Mutational analysis of a minibinder against a probable phosphoglycerate mutase

An exposed β-strand poses a double chemical problem: its backbone offers hydrogen bonds that demand precise alignment, while the side chains around it mix nonpolar surface with polar and charged groups. A 65-residue minibinder faces such a site on a probable phosphoglycerate mutase from Alphaproteobacteria. All structures here are modelled, and every stated effect on binding comes from a computed interface score rather than an experiment.

Target sequence: MILPHIPFVLIRHGQTDANRDNLIAGRTEAQLTEEGRRAAAAMANNSYGQPVMVFTSPQQRARETALLAFPDQTAVVVKDLRERDWGVHEGRPVSELPPRFSTPEGGEAWETLLQRMGSAICECMDLAGSRLPVIVAHSGTVRAARALTGQDATGPSAPNTTPLLYTPASGTWREQPLLAEGMMK

Starting binder sequence: MRKRRSSATIDKDIDRTTFTGIALDLDTGKVWNLEDPNISVAIDLDDRTFYLLDRATGDTLEVTV

Backbone model:
Amino acid sequence: MILPHIPFVLIRHGQTDANRDNLIAGRTEAQLTEEGRRAAAAMANNSYGQPVMVFTSPQQRARETALLAFPDQTAVVVKDLRERDWGVHEGRPVSELPPRFSTPEGGEAWETLLQRMGSAICECMDLAGSRLPVIVAHSGTVRAARALTGQDATGPSAPNTTPLLYTPASGTWREQPLLAEGMMK
Amino acid sequence: MRKRRSSATIDKDIDRTTFTGIALDLDTGKVWNLEDPNISVAIDLDDRTFYLLDRATGDTLEVTV
């Protein structure tokens, strides 16, 4: 899968009770914490420097983050932005996560995640037209985007409620966090 | 999911994101006005479902039309 050379923004949802308690939540719903809600609401002050169109994962934690962060926009649900299904590991401690690129029992292969996330990002790009697509989703979405843009998909999870701008550059991509001012280049 | 009565208009051209209407939550009696600036909206076009948040109260509502 090769992404079109169109800029986009990814936002991992606000902190949830599962994040706070270090529990695996893929397909399993989790609730935003008060801190998660405050951080999401603070994003309403961000400027993206151009017209945006907002998309969200179908899961409650992403939807609520989008609703708080973009009060003046109608967010559009894109079902394939849902987090990776971790199968039998759902609800278990994060320390018990299997290797990222293996297939968890009863769960979703890495390659399946890449394919559906890539297709979902493309769908967001198509629907956004000339607007900047802003996608509220999950740590698995950020990892997939890193892999699809030729960047390192390993390492620590992306921080919650931190917009990450992806811009095409000379045969590659650049990922950069947006500053507190919400600057877009 | 309990049925909700709604007059909200779903616009399939999402470039026109202004929505008007009201929804009544039959369980609580709360009237939701989609033109209220405190009401945030997400939409699932395939399921024809609105997800609403009242940012002043933290209340949420899911409406299928």

In the starting complex, binder V41 and I43 pair through their backbones with target strand residues A75 and V77. Target helix residues R63, L67 and L68 lie to one side, and target M53 and loop residues T74 and R131 are also contacted. All mutations are in the binder, and each design is built from and compared with the incumbent, the best design so far.

The first design combines F19S and I43V. Binder F19 rests against target T74, while I43, in the pairing strand, touches target T74 and V76. The pair is expected to enhance affinity and becomes the incumbent. V43 keeps the isoleucine's contacts, and S19 hydrogen-bonds to target T74, which may suit that polar residue better than a phenyl ring does. Binder T17 gains contact with target M53 and Q73, and D15 trades its salt bridge to target R131 for a backbone hydrogen bond. Neither mutation can be credited alone.

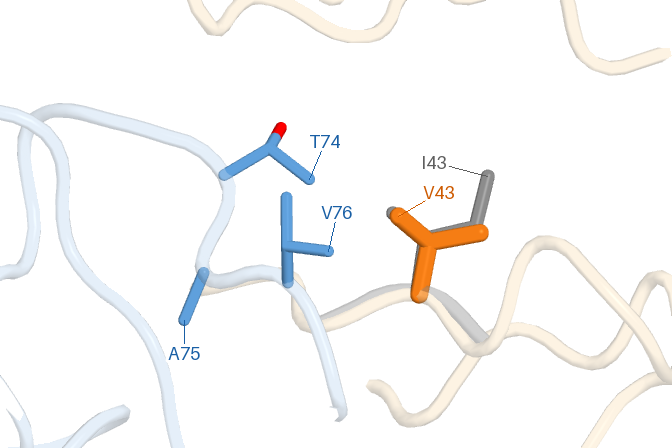
I43V beside target T74, A75 and V76, with the old side chain gray, the new one orange and target residues blue. In every panel, a dashed line is a polar contact in that particular model; some don't hold up in repeat predictions, and the text doesn't count them.

S40V and D44V alter both ends of the pairing strand. Binder S40 touches target L67 and hydrogen-bonds to its backbone, while D44 lies against target V77. The design is far inferior by the score, and no reliable binding mode emerges. Valine cannot replace the serine's hydrogen bond, and removing a carboxylate near target K79 may add to the cost.

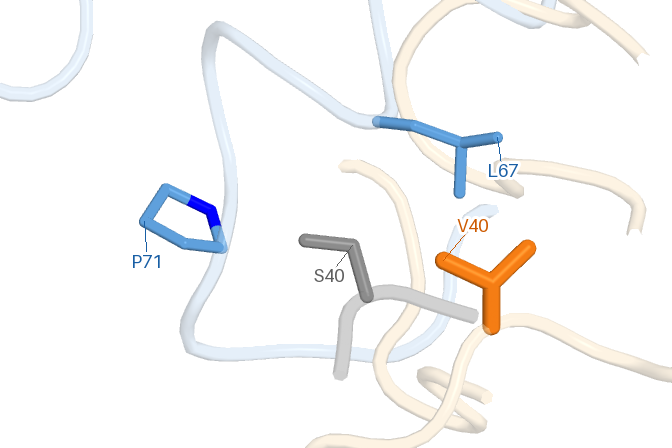
S40V laid onto the incumbent's pose, with target L67 and P71.

Next come V43T, at the position touching target T74 and V76, and Y51N, whose tyrosine lies against target R63 and V77. Together they are predicted to be severely damaging, and the binder's placement becomes uncertain. Both mutations give up nonpolar surface, which plausibly weakens packing on either side of the paired strands.

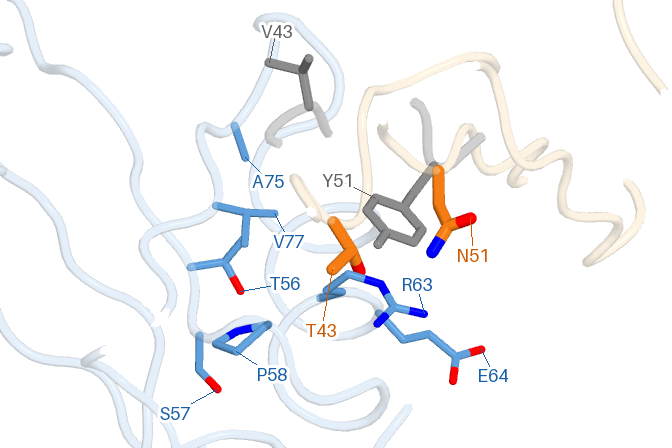
V43T and Y51N overlaid on the incumbent's pose, with target R63, A75, V77 and nearby residues.

D44N and D47A neutralize binder D44, which touches target V77, and loop residue D47, which has no stable contact in the incumbent. This is expected to reduce affinity sharply, and the complex is not modelled with confidence. Both aspartates form salt bridges with target K79 in the starting design, so lost charge complementarity is a reasonable explanation.

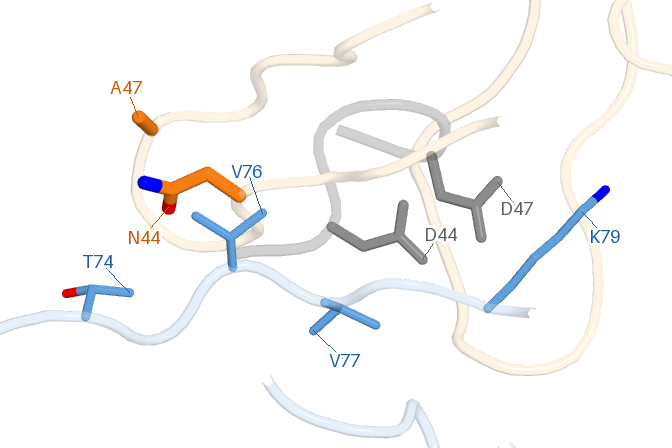
D44N and D47A with target T74, V76, V77 and K79.

I39Y and R55L change binder residues beside target P71, which I39 grazes and R55 packs against. The result is much inferior by the score, with no dependable pose. A tyrosine may crowd this edge, or leucine may lack the arginine's reach.

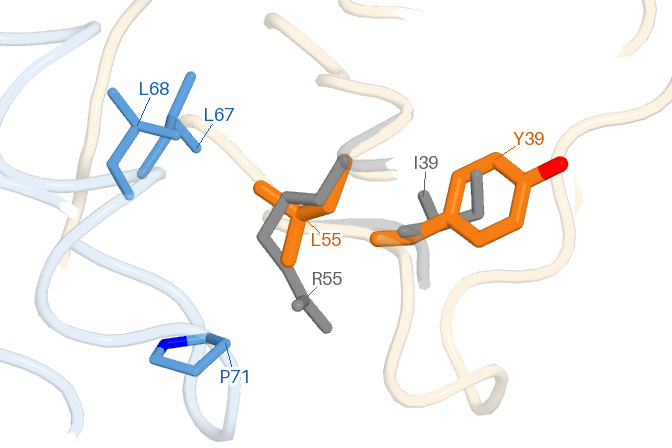
I39Y and R55L placed on the incumbent's pose, with target L67, L68 and P71.

S6A changes a binder residue with no steady target contact, and I14P replaces a loop residue that packs against target M53 and V76. The combination is predicted to be advantageous, and both mutations are carried forward. A6 remains off the interface and P14 only brushes target R131. Binder T17 shifts its packing from target Q73 to T74, and V43 loses target V76. These contacts do not explain the gain.

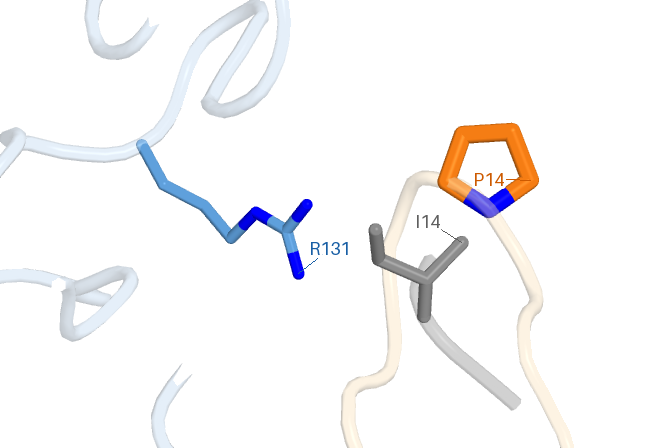
I14P near target R131, with the previous binder laid onto the new pose.

The following design pairs T17R with Y51F. Binder T17 packs against target T74 and shares a backbone hydrogen bond with it, while Y51 covers target R63 and V77. The mutations are predicted to be strongly damaging, leaving no credible pose. Arginine may fit poorly in the threonine's place, or the tyrosine hydroxyl may matter beside target R63.

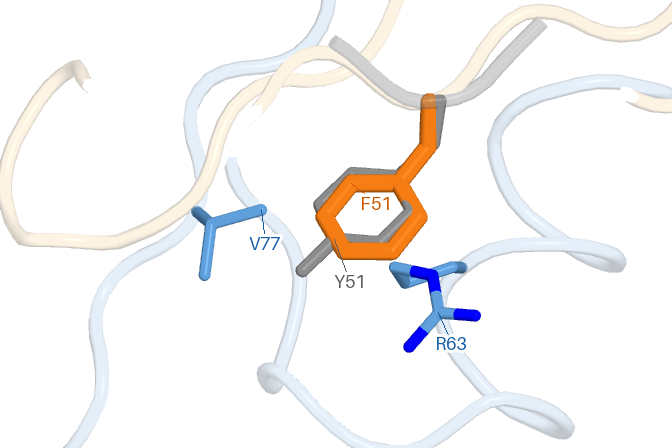
Y51F superposed on the incumbent's pose, with target R63 and V77.

S40R and L53A both face the target helix, where binder S40 hydrogen-bonds to target L67 and L53 touches target L67 and L68. A large reduction in affinity is expected, and the binding mode is unresolved. Alanine probably leaves the target leucines poorly covered, while arginine is very long for a site that serine fills.

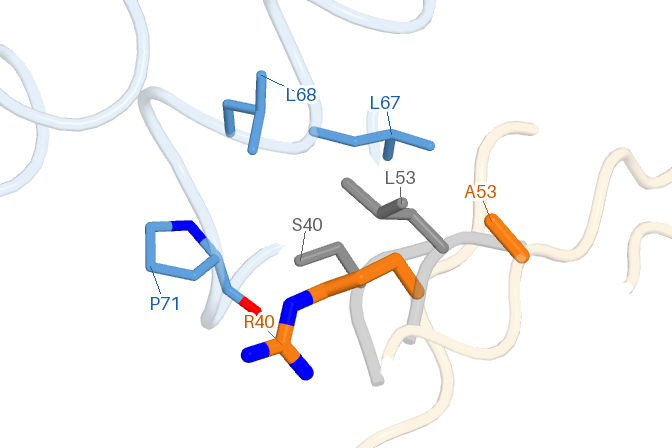
S40R and L53A with target L67, L68 and P71.

K12F replaces a binder strand residue without a steady contact, and P14I restores isoleucine where proline grazes target R131. This design is far superior by the score and becomes the incumbent. F12 packs against target T74 and V76, while I14 touches target M53 and makes a backbone hydrogen bond with target R131. Binder V43 and L45 now also reach target V76, and T17 packs on target Q73 again. Fuller burial of the nonpolar surface around target V76 and M53 is the likely reason, although the two mutations are not separated.

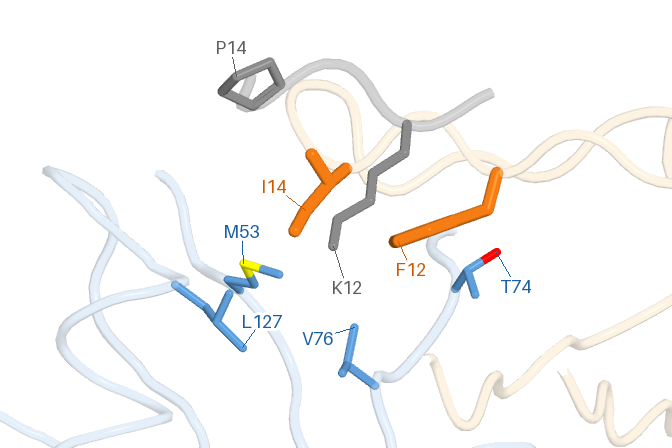
K12F and P14I with target M53, T74, V76 and L127, the previous binder being laid onto the new pose.

T18Y and A42F put aromatic rings in place of binder T18, which skims target T74, and A42, which sits against target A75. They are predicted to be highly damaging, and no trustworthy complex results. A ring at position 42 may be too bulky to let the strands pair closely.

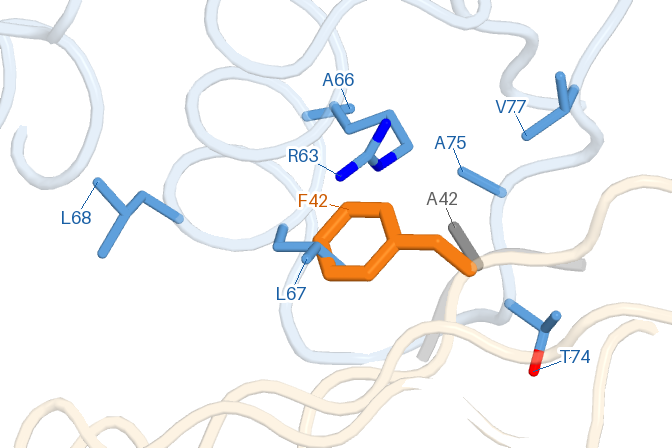
A42F set onto the incumbent's pose, with target R63, L67, A75, V77 and their neighbors.

D47N alters a binder residue in marginal contact with target K79, and Y51F again changes the tyrosine against target R63 and V77. The design is greatly inferior by the score and lacks a well-defined pose. Both designs containing Y51F fare badly, which suggests a role for the hydroxyl, but the lost negative charge could also be responsible here.

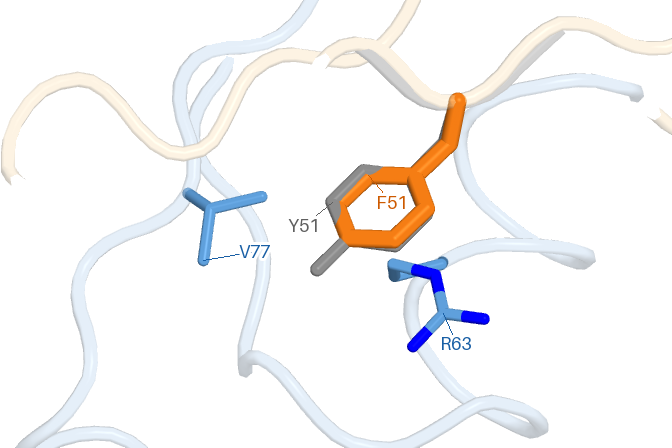
Y51F shown on the incumbent's pose, with target R63 and V77.

A42F, at the alanine against target A75, is next combined with L53I, at the leucine against target L67 and L68. Affinity is expected to fall steeply. F42 reaches target T56 and R63 as well as A75, but the hydrogen bonds from binder V41 to target A75 and from binder S40 to target L67 disappear. I53 scarcely meets target L67, and binder D46 approaches the like-charged target E123. The ring appears to pry the strands apart, while the branched isoleucine may cover the helix less well.

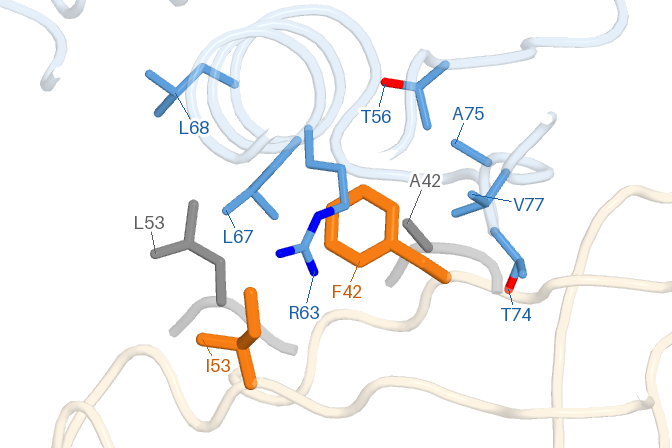
A42F and L53I with target T56, R63, L67, L68, A75 and nearby residues.

V41Q changes a binder residue that packs on target T74 and pairs with target A75, and L45F enlarges one that touches target V76. The pair is predicted to be very damaging. Neither new residue holds a steady contact, binder V43 loses target V76, and I14 loses its hydrogen bond to target R131. The larger side chains probably disturb the fit along the strand, and glutamine is also a weaker strand former than valine.

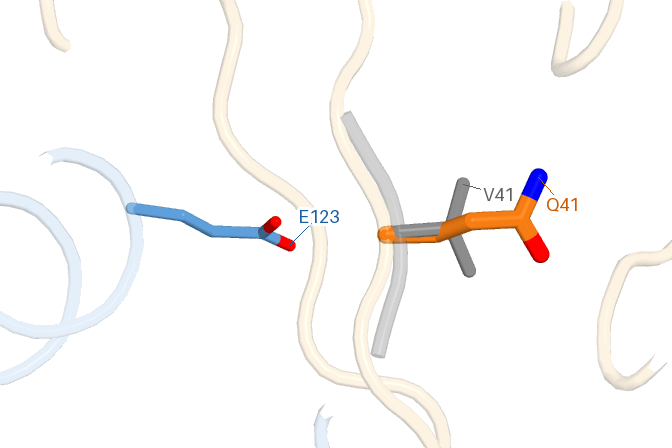
V41Q with target E123, the previous binder being laid onto the new pose.

S40I and V41T modify adjacent binder residues, the serine bonded to target L67 and the valine against target T74 and A75. The design is inferior by the score. T41 preserves the valine's contacts, and I40 packs against target L67 and P71 but makes no hydrogen bond. The added packing seemingly does not repay that loss, though a polar residue at position 41 may also cost something.

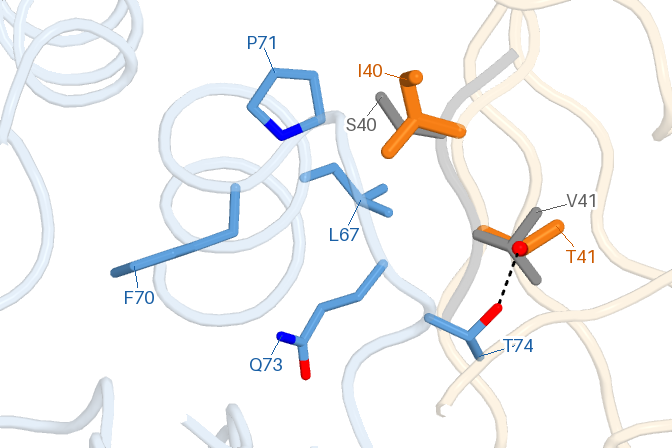
S40I and V41T with target L67, F70, P71, Q73 and T74.

V43Q replaces the binder valine on target T74 and V76, and D47R reverses a charge at the fringe of target K79. This is expected to reduce affinity greatly, and the model finds no convincing arrangement. Like threonine earlier, glutamine brings polarity to a largely nonpolar contact, and the arginine may repel the target lysine.

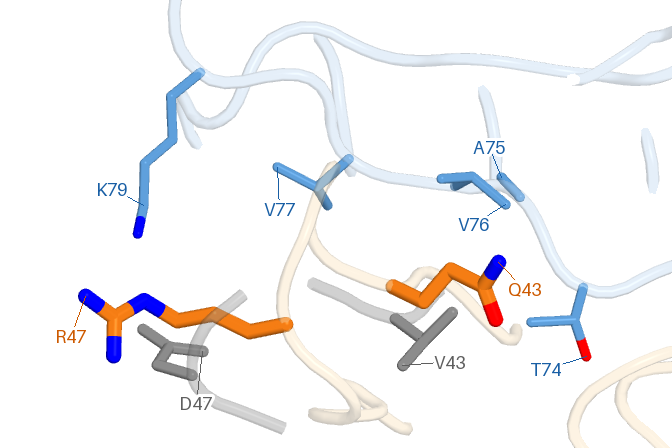
V43Q and D47R mapped onto the incumbent's pose, with target T74 through V77 and K79.

S40A removes the binder hydroxyl beside target L67, and R55Q shortens the residue lying on target P71. The mutations are predicted to be damaging. A40 touches target L67 and P71 without the hydrogen bond, and Q55 barely reaches target P71. Since even a small replacement for serine appears in an inferior design, the hydroxyl probably matters, though weaker packing at position 55 may contribute.

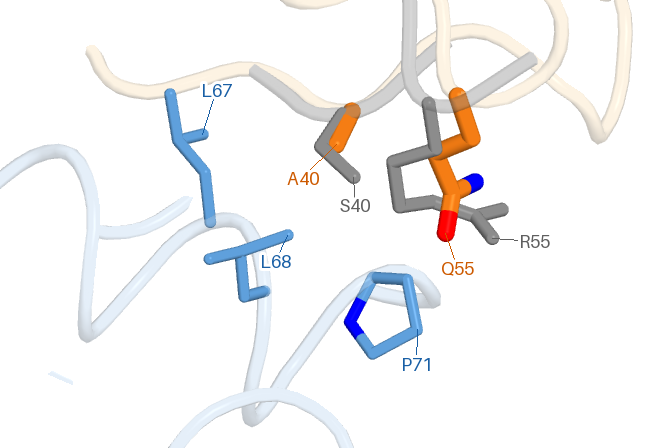
S40A and R55Q with target L67, L68 and P71.

The best design overall is the one produced by K12F and P14I. It differs from the start by S6A, K12F, F19S and I43V, is far superior to it by the score, and has a confidently modelled interface.

Final binder sequence: MRKRRASATIDFDIDRTTSTGIALDLDTGKVWNLEDPNISVAVDLDDRTFYLLDRATGDTLEVTV

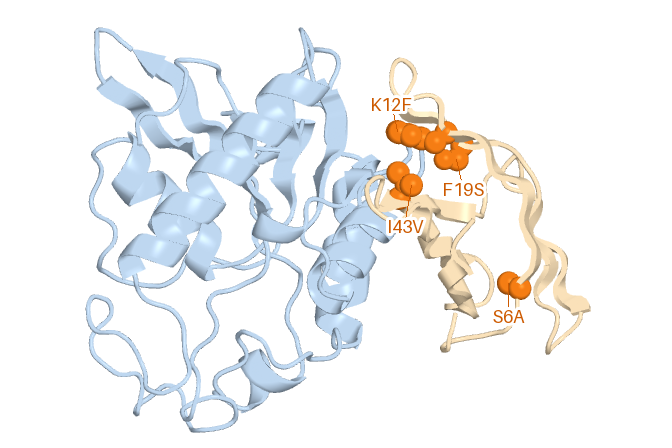
The final complex, with the target pale blue, the binder pale orange and side chains that differ from the start as orange spheres.

Because mutations come in pairs, preferences at single positions remain inferences. The predictions favor a binder strand paired with target A75 and V77, with compact nonpolar residues at binder positions 41 and 43 and a small one at 42. They favor nonpolar cover of target V76 and M53 by binder F12, I14 and L45, and small hydroxyl residues at 17 and 19 along target Q73 and T74. Toward the target helix and adjoining loop, they favor serine at binder position 40 for the backbone of target L67, tyrosine at 51 against target R63, leucine at 53 on the target leucines, and arginine at 55 over target P71. Binder positions 44 and 47 are best kept acidic near target K79. The changes to avoid are bulk at 42, polar side chains at 41 or 43, removal of the hydroxyls at 40 or 51, and loss or reversal of that negative charge.